Client: A leucine sits on a short helix in the middle of this site, with binder side chains gathered around it. The target is deoxyuridine 5'-triphosphate nucleotidohydrolase from Porphyromonas gingivalis.

Target sequence: MKIKIINRSHHPLPTYATSASAGMDLRASIEEPITLLPLERRLIPTGLFIELPVGYEAQIRPRSGLALRHGITLVNSPGTIDADYRGEIGIIMINLSNTPFTIADGERICQLVIARHEQAEWVLTDELADTERGAGGFGHTGKE

Starting minibinder, 64 residues: QKYEVYFDLSDEEERKELQEAAEEYRKAKKNGEEPVDVDRFIFIDADGEKYTYDELYKKFFENQ

Predicted starting complex, target first:
């Protein structure tokens, strides 16, 4: 699908790694390296602005390698970008390790995933259909 | 509460990066180090299946 994008960064536009990729890596657009101390969080700009079609959202996800190697994740994961948001895509990153981590300009810091979504219309009912899972996850916890 | 981390091993670059990260973590832990508290994360594959780090490692990387 075609999505309008403004790039205020000095980095190339994000691309899919393969035709099967669900997401694209976004890069930090910062003038100076940013060091995250343990448990510190910072807003990291990307220099990117997008216009999503109605019925679509963008999800911001941490990079699995950064999470496992450096304990870096996002404060709201996955973050959601609604179709009417026009602001800069900014990534609130947090360091959950016990060592400092430095983000360099142009470093790939997250994944962007474009997804179709639906808006629910509730049908109020007293019964739900049975499934193999049933209430097995969190079971009957919905009772007051 | 666990931080959710999505992963997709059909992405060759992500597979390589995650495999290297897992090897580095194992080496560090073997040396008595704990650079990342992996218990703070839950890993979620493309099908929505959830894995602890130990489950992730055993299923996808241990048999390299």
């Amino acid at each position: 699908m075609k999505i309008k994008i403004i790039n205020r960064s000095h980095h190339p536009l994000p691309t899919y790694a393969t035709s099967a990729s669900a997401g694209m890596d976004l890069r930090a657009s910062i003038e100076e390296p940013i060091t995250l101390l343990p448990l510190e969080r910072r807003l990291i700009p990307t220099g990117l602005f997008i216009e999503l079609p109605v019925g679509y959202e963008a999800q911001i996800r941490p990079r699995s390698g950064l999470a496992l190697r450096h304990g870096i994740t996002l404060v709201n994961s996955p973050g959601t970008i609604d179709a009417d948001y026009r602001g800069e895509i900014g990534i609130i990153m947090i360091n959950l390790s016990n060592t400092p981590f430095t983000i360099a300009d142009g470093e790939r810091i997250c994944q962007l995933v474009i997804a179709r979504h639906e808006q629910a219309e509730w049908v109020l009912t007293d019964e739900l259909a049975d499934t193999e899972r049933g209430a097995g996850g969190f079971g009957h916890t919905g009772k007051e | 509460q666990k931080y959710e981390v999505y992963f997709d091993l059909s992405d060759e670059e992500e597979r390589k990066e995650l495999q290297e990260a897992a090897e580095e973590y194992r080496k560090a832990k073997k040396n008595g180090e704990e650079p990342v508290d992996v218990d703070r994360f839950i890993f979620i594959d493309a099908d929505g299946e959830k894995y602890t780090y130990d489950e992730l490692y055993k299923k996808f990387f241990e048999n390299q």

Consultant: That is the target's Leu68, and the binder's Leu18, Ala21 and Tyr53 rest against it. None of these binders has been made or assayed; every structure and outcome is computed.

Client: The first round changes the binder's Tyr6 to Trp. What happens?

Consultant: The replacement is predicted to be tolerated, with no real gain. On the binder's first strand, tyrosine lies against the target's Arg61 and Pro78, while tryptophan keeps only Arg61. The baseline, our best design so far, stays as it is.

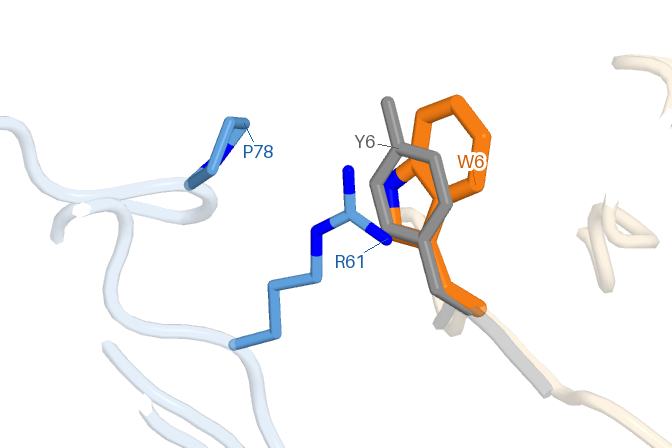
Tyr6 to Trp near the target's Arg61 and Pro78, with the old side chain gray, the new one orange and target residues blue. Dashes in these pictures mark polar contacts in a single prediction; the discussion ignores those that don't recur across predictions.

Client: What about Val5 to Ile, next door?

Consultant: This design is predicted to bind more tightly and becomes the baseline. Isoleucine keeps valine's contacts with the target's Ser64 and Ala67 and also reaches Pro62, so its extra carbon probably fills spare room. The binder's Phe41 meanwhile trades the target's Thr73 for Ala67.

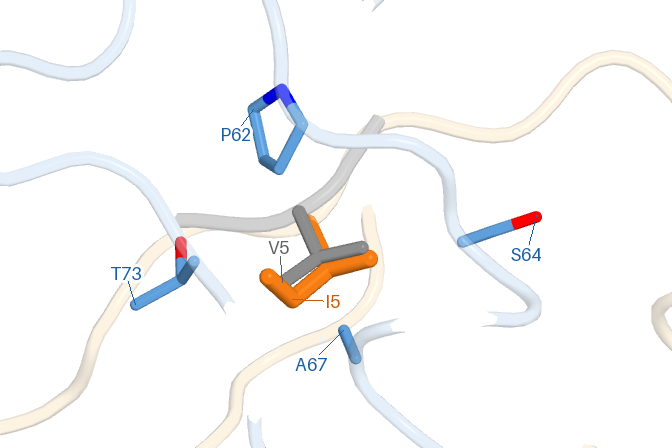
Val5 to Ile beside the target's Pro62, Ser64, Ala67 and Thr73.

Client: And Glu14 to Tyr, in the binder's first helix?

Consultant: Binding is predicted to be weaker, so Glu14 stays. Glutamate hydrogen-bonds to the target's Ser64, whereas tyrosine bonds to that residue's backbone. A flexible carboxylate may suit this polar spot better than a rigid ring.

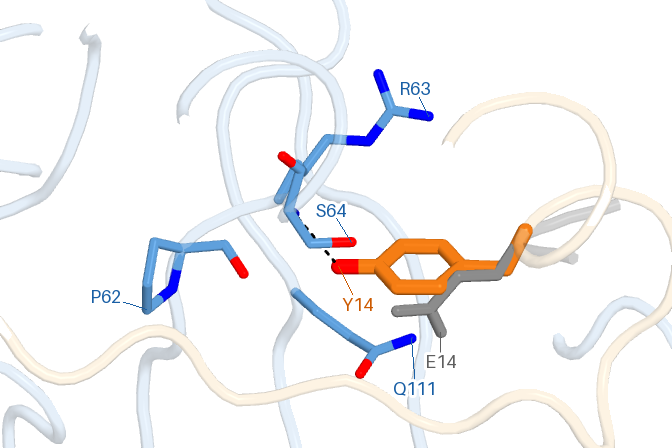
Glu14 to Tyr with the target's Pro62, Arg63, Ser64 and Gln111.

Client: Suppose we combine Asp8 to Pro, Asp11 to Glu, Glu13 to Leu and Phe41 to Ala?

Consultant: That is predicted to be severely damaging and is dropped. No reliable bound arrangement emerges. In the baseline, both loop aspartates only graze the target, but Glu13 forms a salt bridge with its Arg108, and Phe41 lies against its Ala67 and Leu96. Losing the charge pair or the ring could matter, though this round cannot separate the causes.

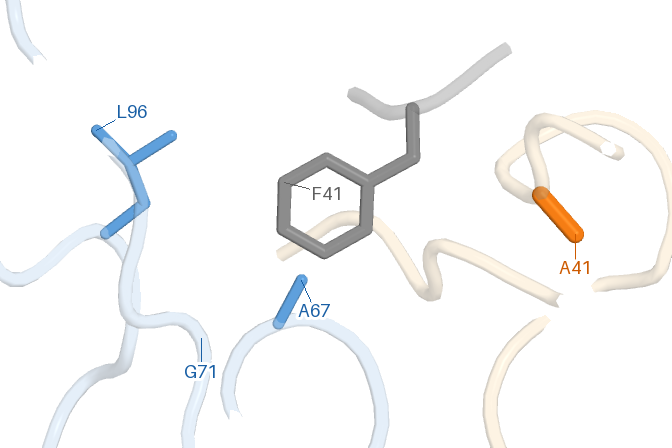
Phe41 to Ala, overlaid on the earlier design's pose, with the target's Ala67, Gly71 and Leu96.

Client: How does Glu4 to Leu fare together with Tyr6 to Trp?

Consultant: The pair is predicted to be advantageous, and both enter the baseline. Position 4 keeps its backbone hydrogen bond to the target's Ser77. Where Tyr6 now touches only Arg61, tryptophan spreads across Arg61, Pro62, Ser77 and Pro78. The binder's Pro35 also gains a backbone bond to the target's Asn98. Tryptophan alone made no difference earlier, so its broad ring may need the right neighbors, but neither replacement can claim the credit.

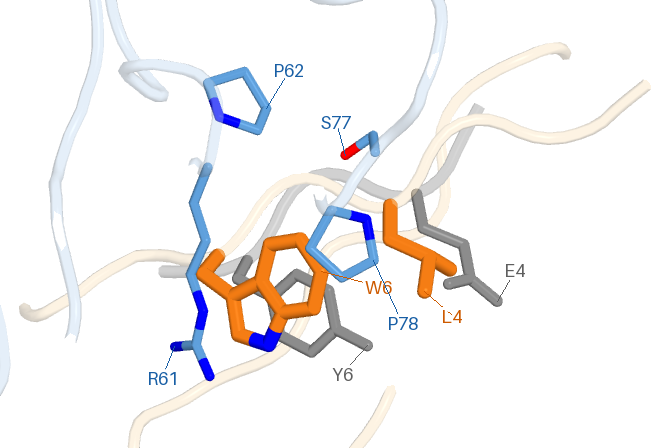
Tyr6 to Trp and Glu4 to Leu with the target's Arg61, Pro62, Ser77 and Pro78.

Client: What does Leu56 to Phe do?

Consultant: It is predicted to tighten binding, and it carries forward. Leucine, in the binder's second helix, makes no lasting contact, and phenylalanine just brushes the target's Leu68. A larger nonpolar group suits that neighbor, but so light a touch hardly explains the gain.

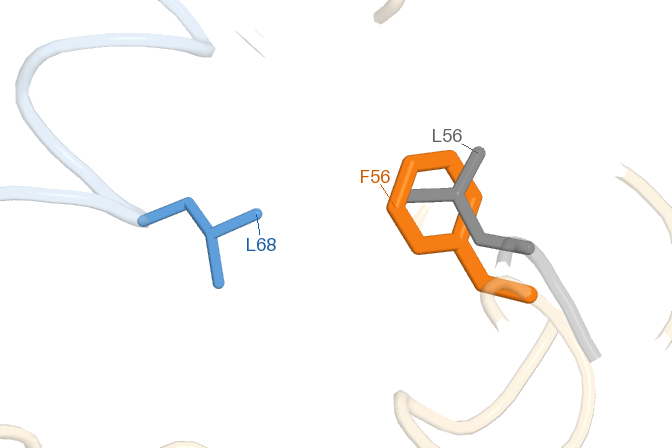
Leu56 to Phe near the target's Leu68.

Client: Take Arg15 to Tyr, Glu34 to Ala, Arg40 to Leu and Thr52 to Leu together.

Consultant: Tighter binding is predicted, and all four join the baseline. Positions 15 and 52 have no stable target contact before or after. Position 34 keeps its backbone bond to the target's Asn98, and leucine at 40 rests on Leu96, as arginine did. Nearby, the binder's Val36 leaves His70 for Leu96 and Ser97, while its Asp37 loses a backbone bond to Leu96. A more nonpolar loop may fit better around that target leucine, but no single replacement is isolated.

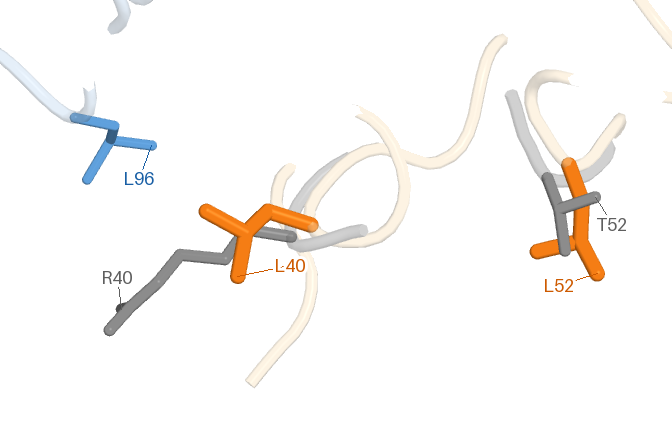
Arg40 to Leu and Thr52 to Leu, with the target's Leu96.

Client: What comes of Glu13 to Trp?

Consultant: The variant is predicted to bind far more weakly and is discarded. It has no dependable placement on the target. Tryptophan is bulky and neutral, and cannot reproduce the salt bridge to the target's Arg108.

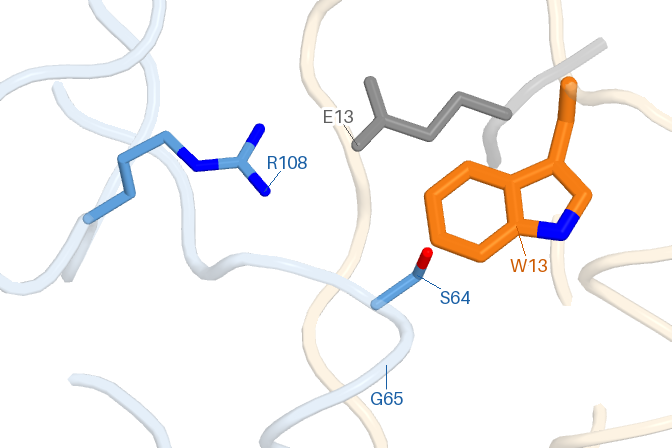
Glu13 to Trp, overlaid on the earlier design's pose, with the target's Ser64, Gly65 and Arg108.

Client: And its neighbor, Glu12 to Pro?

Consultant: Predicted binding is essentially unchanged, so the baseline keeps Glu12. Neither residue holds a contact with the target. Proline often disrupts helices, but is usually easier to accommodate near their beginning, as here.

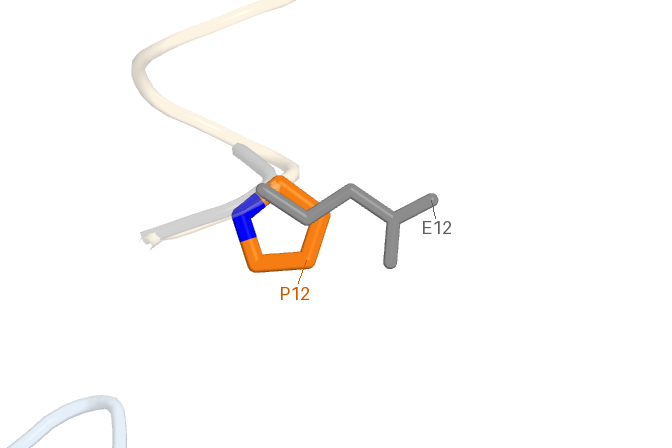
Glu12 to Pro, with no target residue close enough to draw.

Client: How about Glu13 to Ile?

Consultant: This is predicted to be highly damaging, and Glu13 stays. Again the complex cannot be modelled with confidence. Isoleucine is much smaller than tryptophan, which points to the missing charge opposite the target's Arg108 more than to bulk.

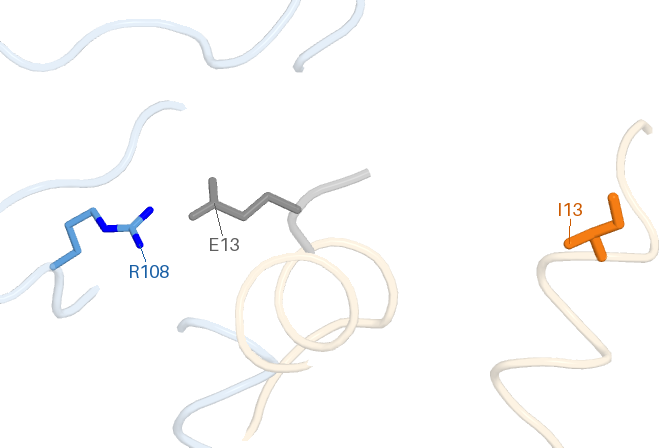
Glu13 to Ile, overlaid on the earlier design's pose, with the target's Arg108.

Client: What of Asp39 to Ser?

Consultant: It is predicted to be tolerated without benefit, and is not adopted. Neither side chain at this loop position engages the target. The backbone bond from the binder's Ala34 to the target's Asn98 disappears at no evident cost.

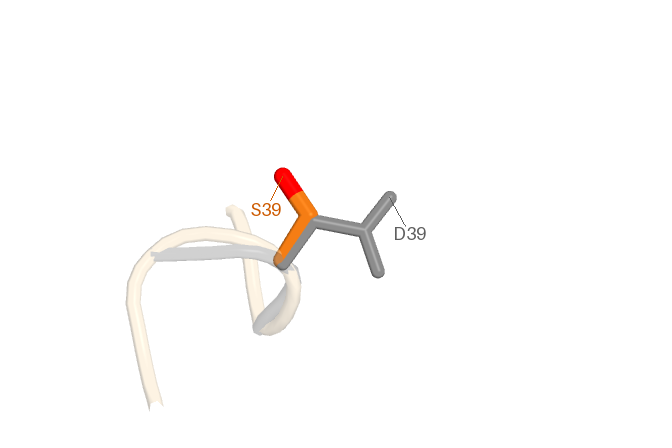
Asp39 to Ser, with no target residue near enough to show.

Client: Now Ala21 to Trp, in the first helix?

Consultant: Much weaker binding is predicted, so alanine remains. Like alanine, tryptophan sits against the target's Leu68 and Arg69, and it adds a hydrogen bond to the Leu68 backbone. The binder's Phe41 and Phe43 also reach Leu68. However, Ile5 loses the target's Pro62, Trp6 loses Ser77, and Glu14 loses its bond to Ser64. The large ring seems to shift the binder, gaining local contacts at the expense of others.

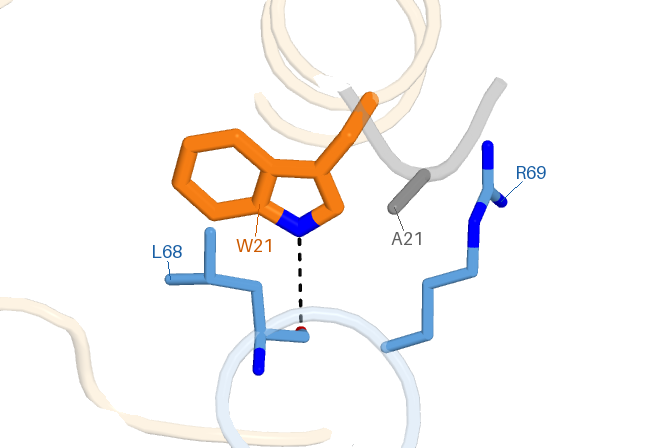
Ala21 to Trp against the target's Leu68 and Arg69.

Client: Consider Ile5 to Val, Glu17 to Asp, Leu18 to Ala and Glu49 to His.

Consultant: Together they are predicted to be very damaging, and none is kept. No trustworthy complex appears. Three interface side chains get shorter: Ile5, which reaches the target's Pro62; Glu17, which pairs with Arg63 and lies on Gly65; and Leu18, which covers Ser64 and Leu68. Glu49 has no regular contact. Lost reach is a plausible cause, though only valine has been compared separately.

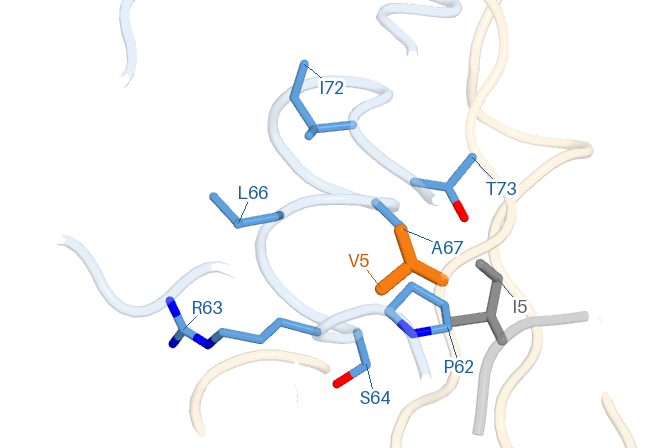
Ile5 to Val, overlaid on the earlier design's pose, with the target's Pro62, Arg63, Ser64, Leu66, Ala67, Ile72 and Thr73.

Client: What happens with Pro35 to Leu?

Consultant: The design is predicted to bind about as tightly, and Pro35 stays. The bond to the target's Asn98 runs from backbone to backbone, and leucine preserves it. The binder's Val36 exchanges the target's Leu96 for His70.

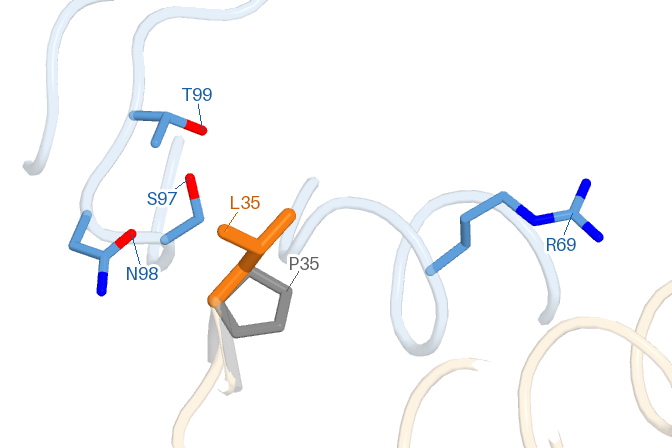
Pro35 to Leu with the target's Arg69, Ser97, Asn98 and Thr99.

Client: And Glu13 to Arg?

Consultant: It is predicted to bind much more weakly and is set aside. The binder finds no convincing position. A positive charge would face the target's Arg108, but neutral replacements also fare badly, so losing the salt bridge is the likely common cause.

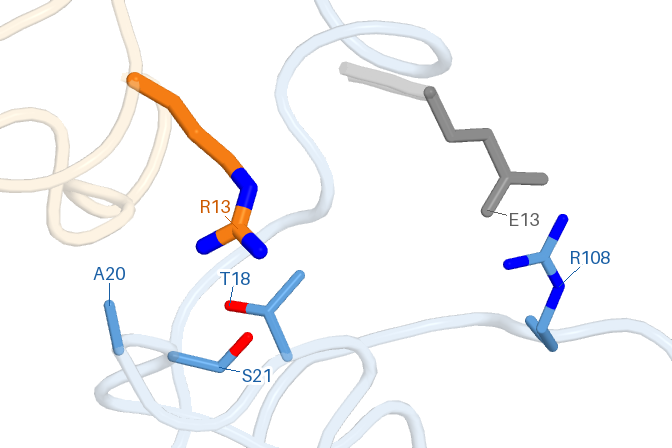
Glu13 to Arg, overlaid on the earlier design's pose, with the target's Thr18, Ala20, Ser21 and Arg108.

Client: What about Leu4 to His?

Consultant: Histidine is predicted to be tolerated but no better, so Leu4 remains. The hydrogen bond to the target's Ser77 persists, as with glutamate and leucine, presumably because the binder's backbone supplies it.

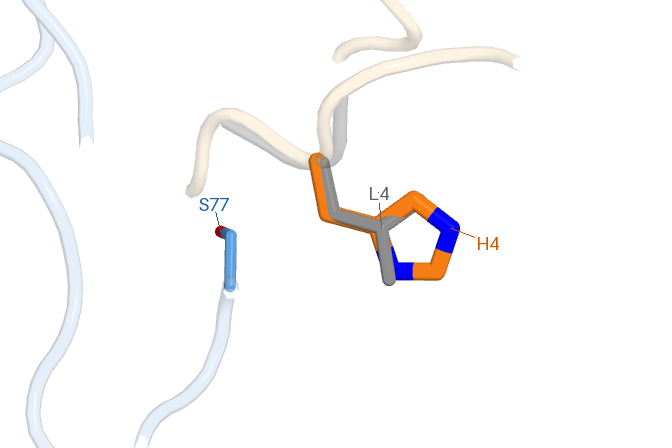
Leu4 to His beside the target's Ser77.

Client: Which design comes out best overall?

Consultant: The baseline from round seven, which is predicted to bind far more tightly than the start, with a confidently modelled interface. It carries Leu4, Ile5, Trp6, Tyr15, Ala34, Leu40, Leu52 and Phe56.

Final sequence: QKYLIWFDLSDEEEYKELQEAAEEYRKAKKNGEAPVDVDLFIFIDADGEKYLYDEFYKKFFENQ

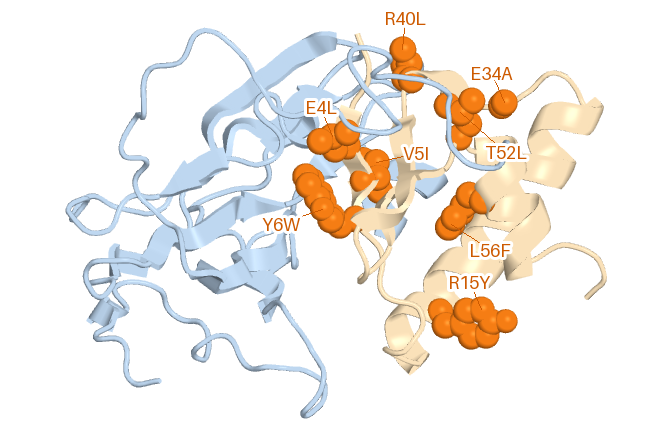
The whole final complex, with the target pale blue, the binder pale orange and side chains that differ from the start as orange spheres.

Client: So what does this target want from a binder?

Consultant: The predictions favor glutamates along the first helix, facing the target's arginines. Glu13 opposite Arg108 has the clearest support. Glu17 pairs with Arg63, and Glu20 and Glu24 with Arg69, though none of these is varied alone. Glu14 is preferred to tyrosine at the target's Ser64.

They also favor well-fitted nonpolar side chains: Ile5 against the target's Pro62 and Ala67, Trp6 over Arg61 and Pro78 in the company of Leu4 and Ile5, and a small Ala21 and an aromatic Phe56 near Leu68. The binder's Leu18 and Tyr53 also cover Leu68, while its Tyr3, Val36, Leu40 and Phe41 surround Leu96. Positions 4 and 35 bond through the backbone and allow some variety, as do the noncontacting 12 and 39.

The predictions argue against removing the negative charge at 13, putting a bulky ring at 21, or shortening several interface side chains at once.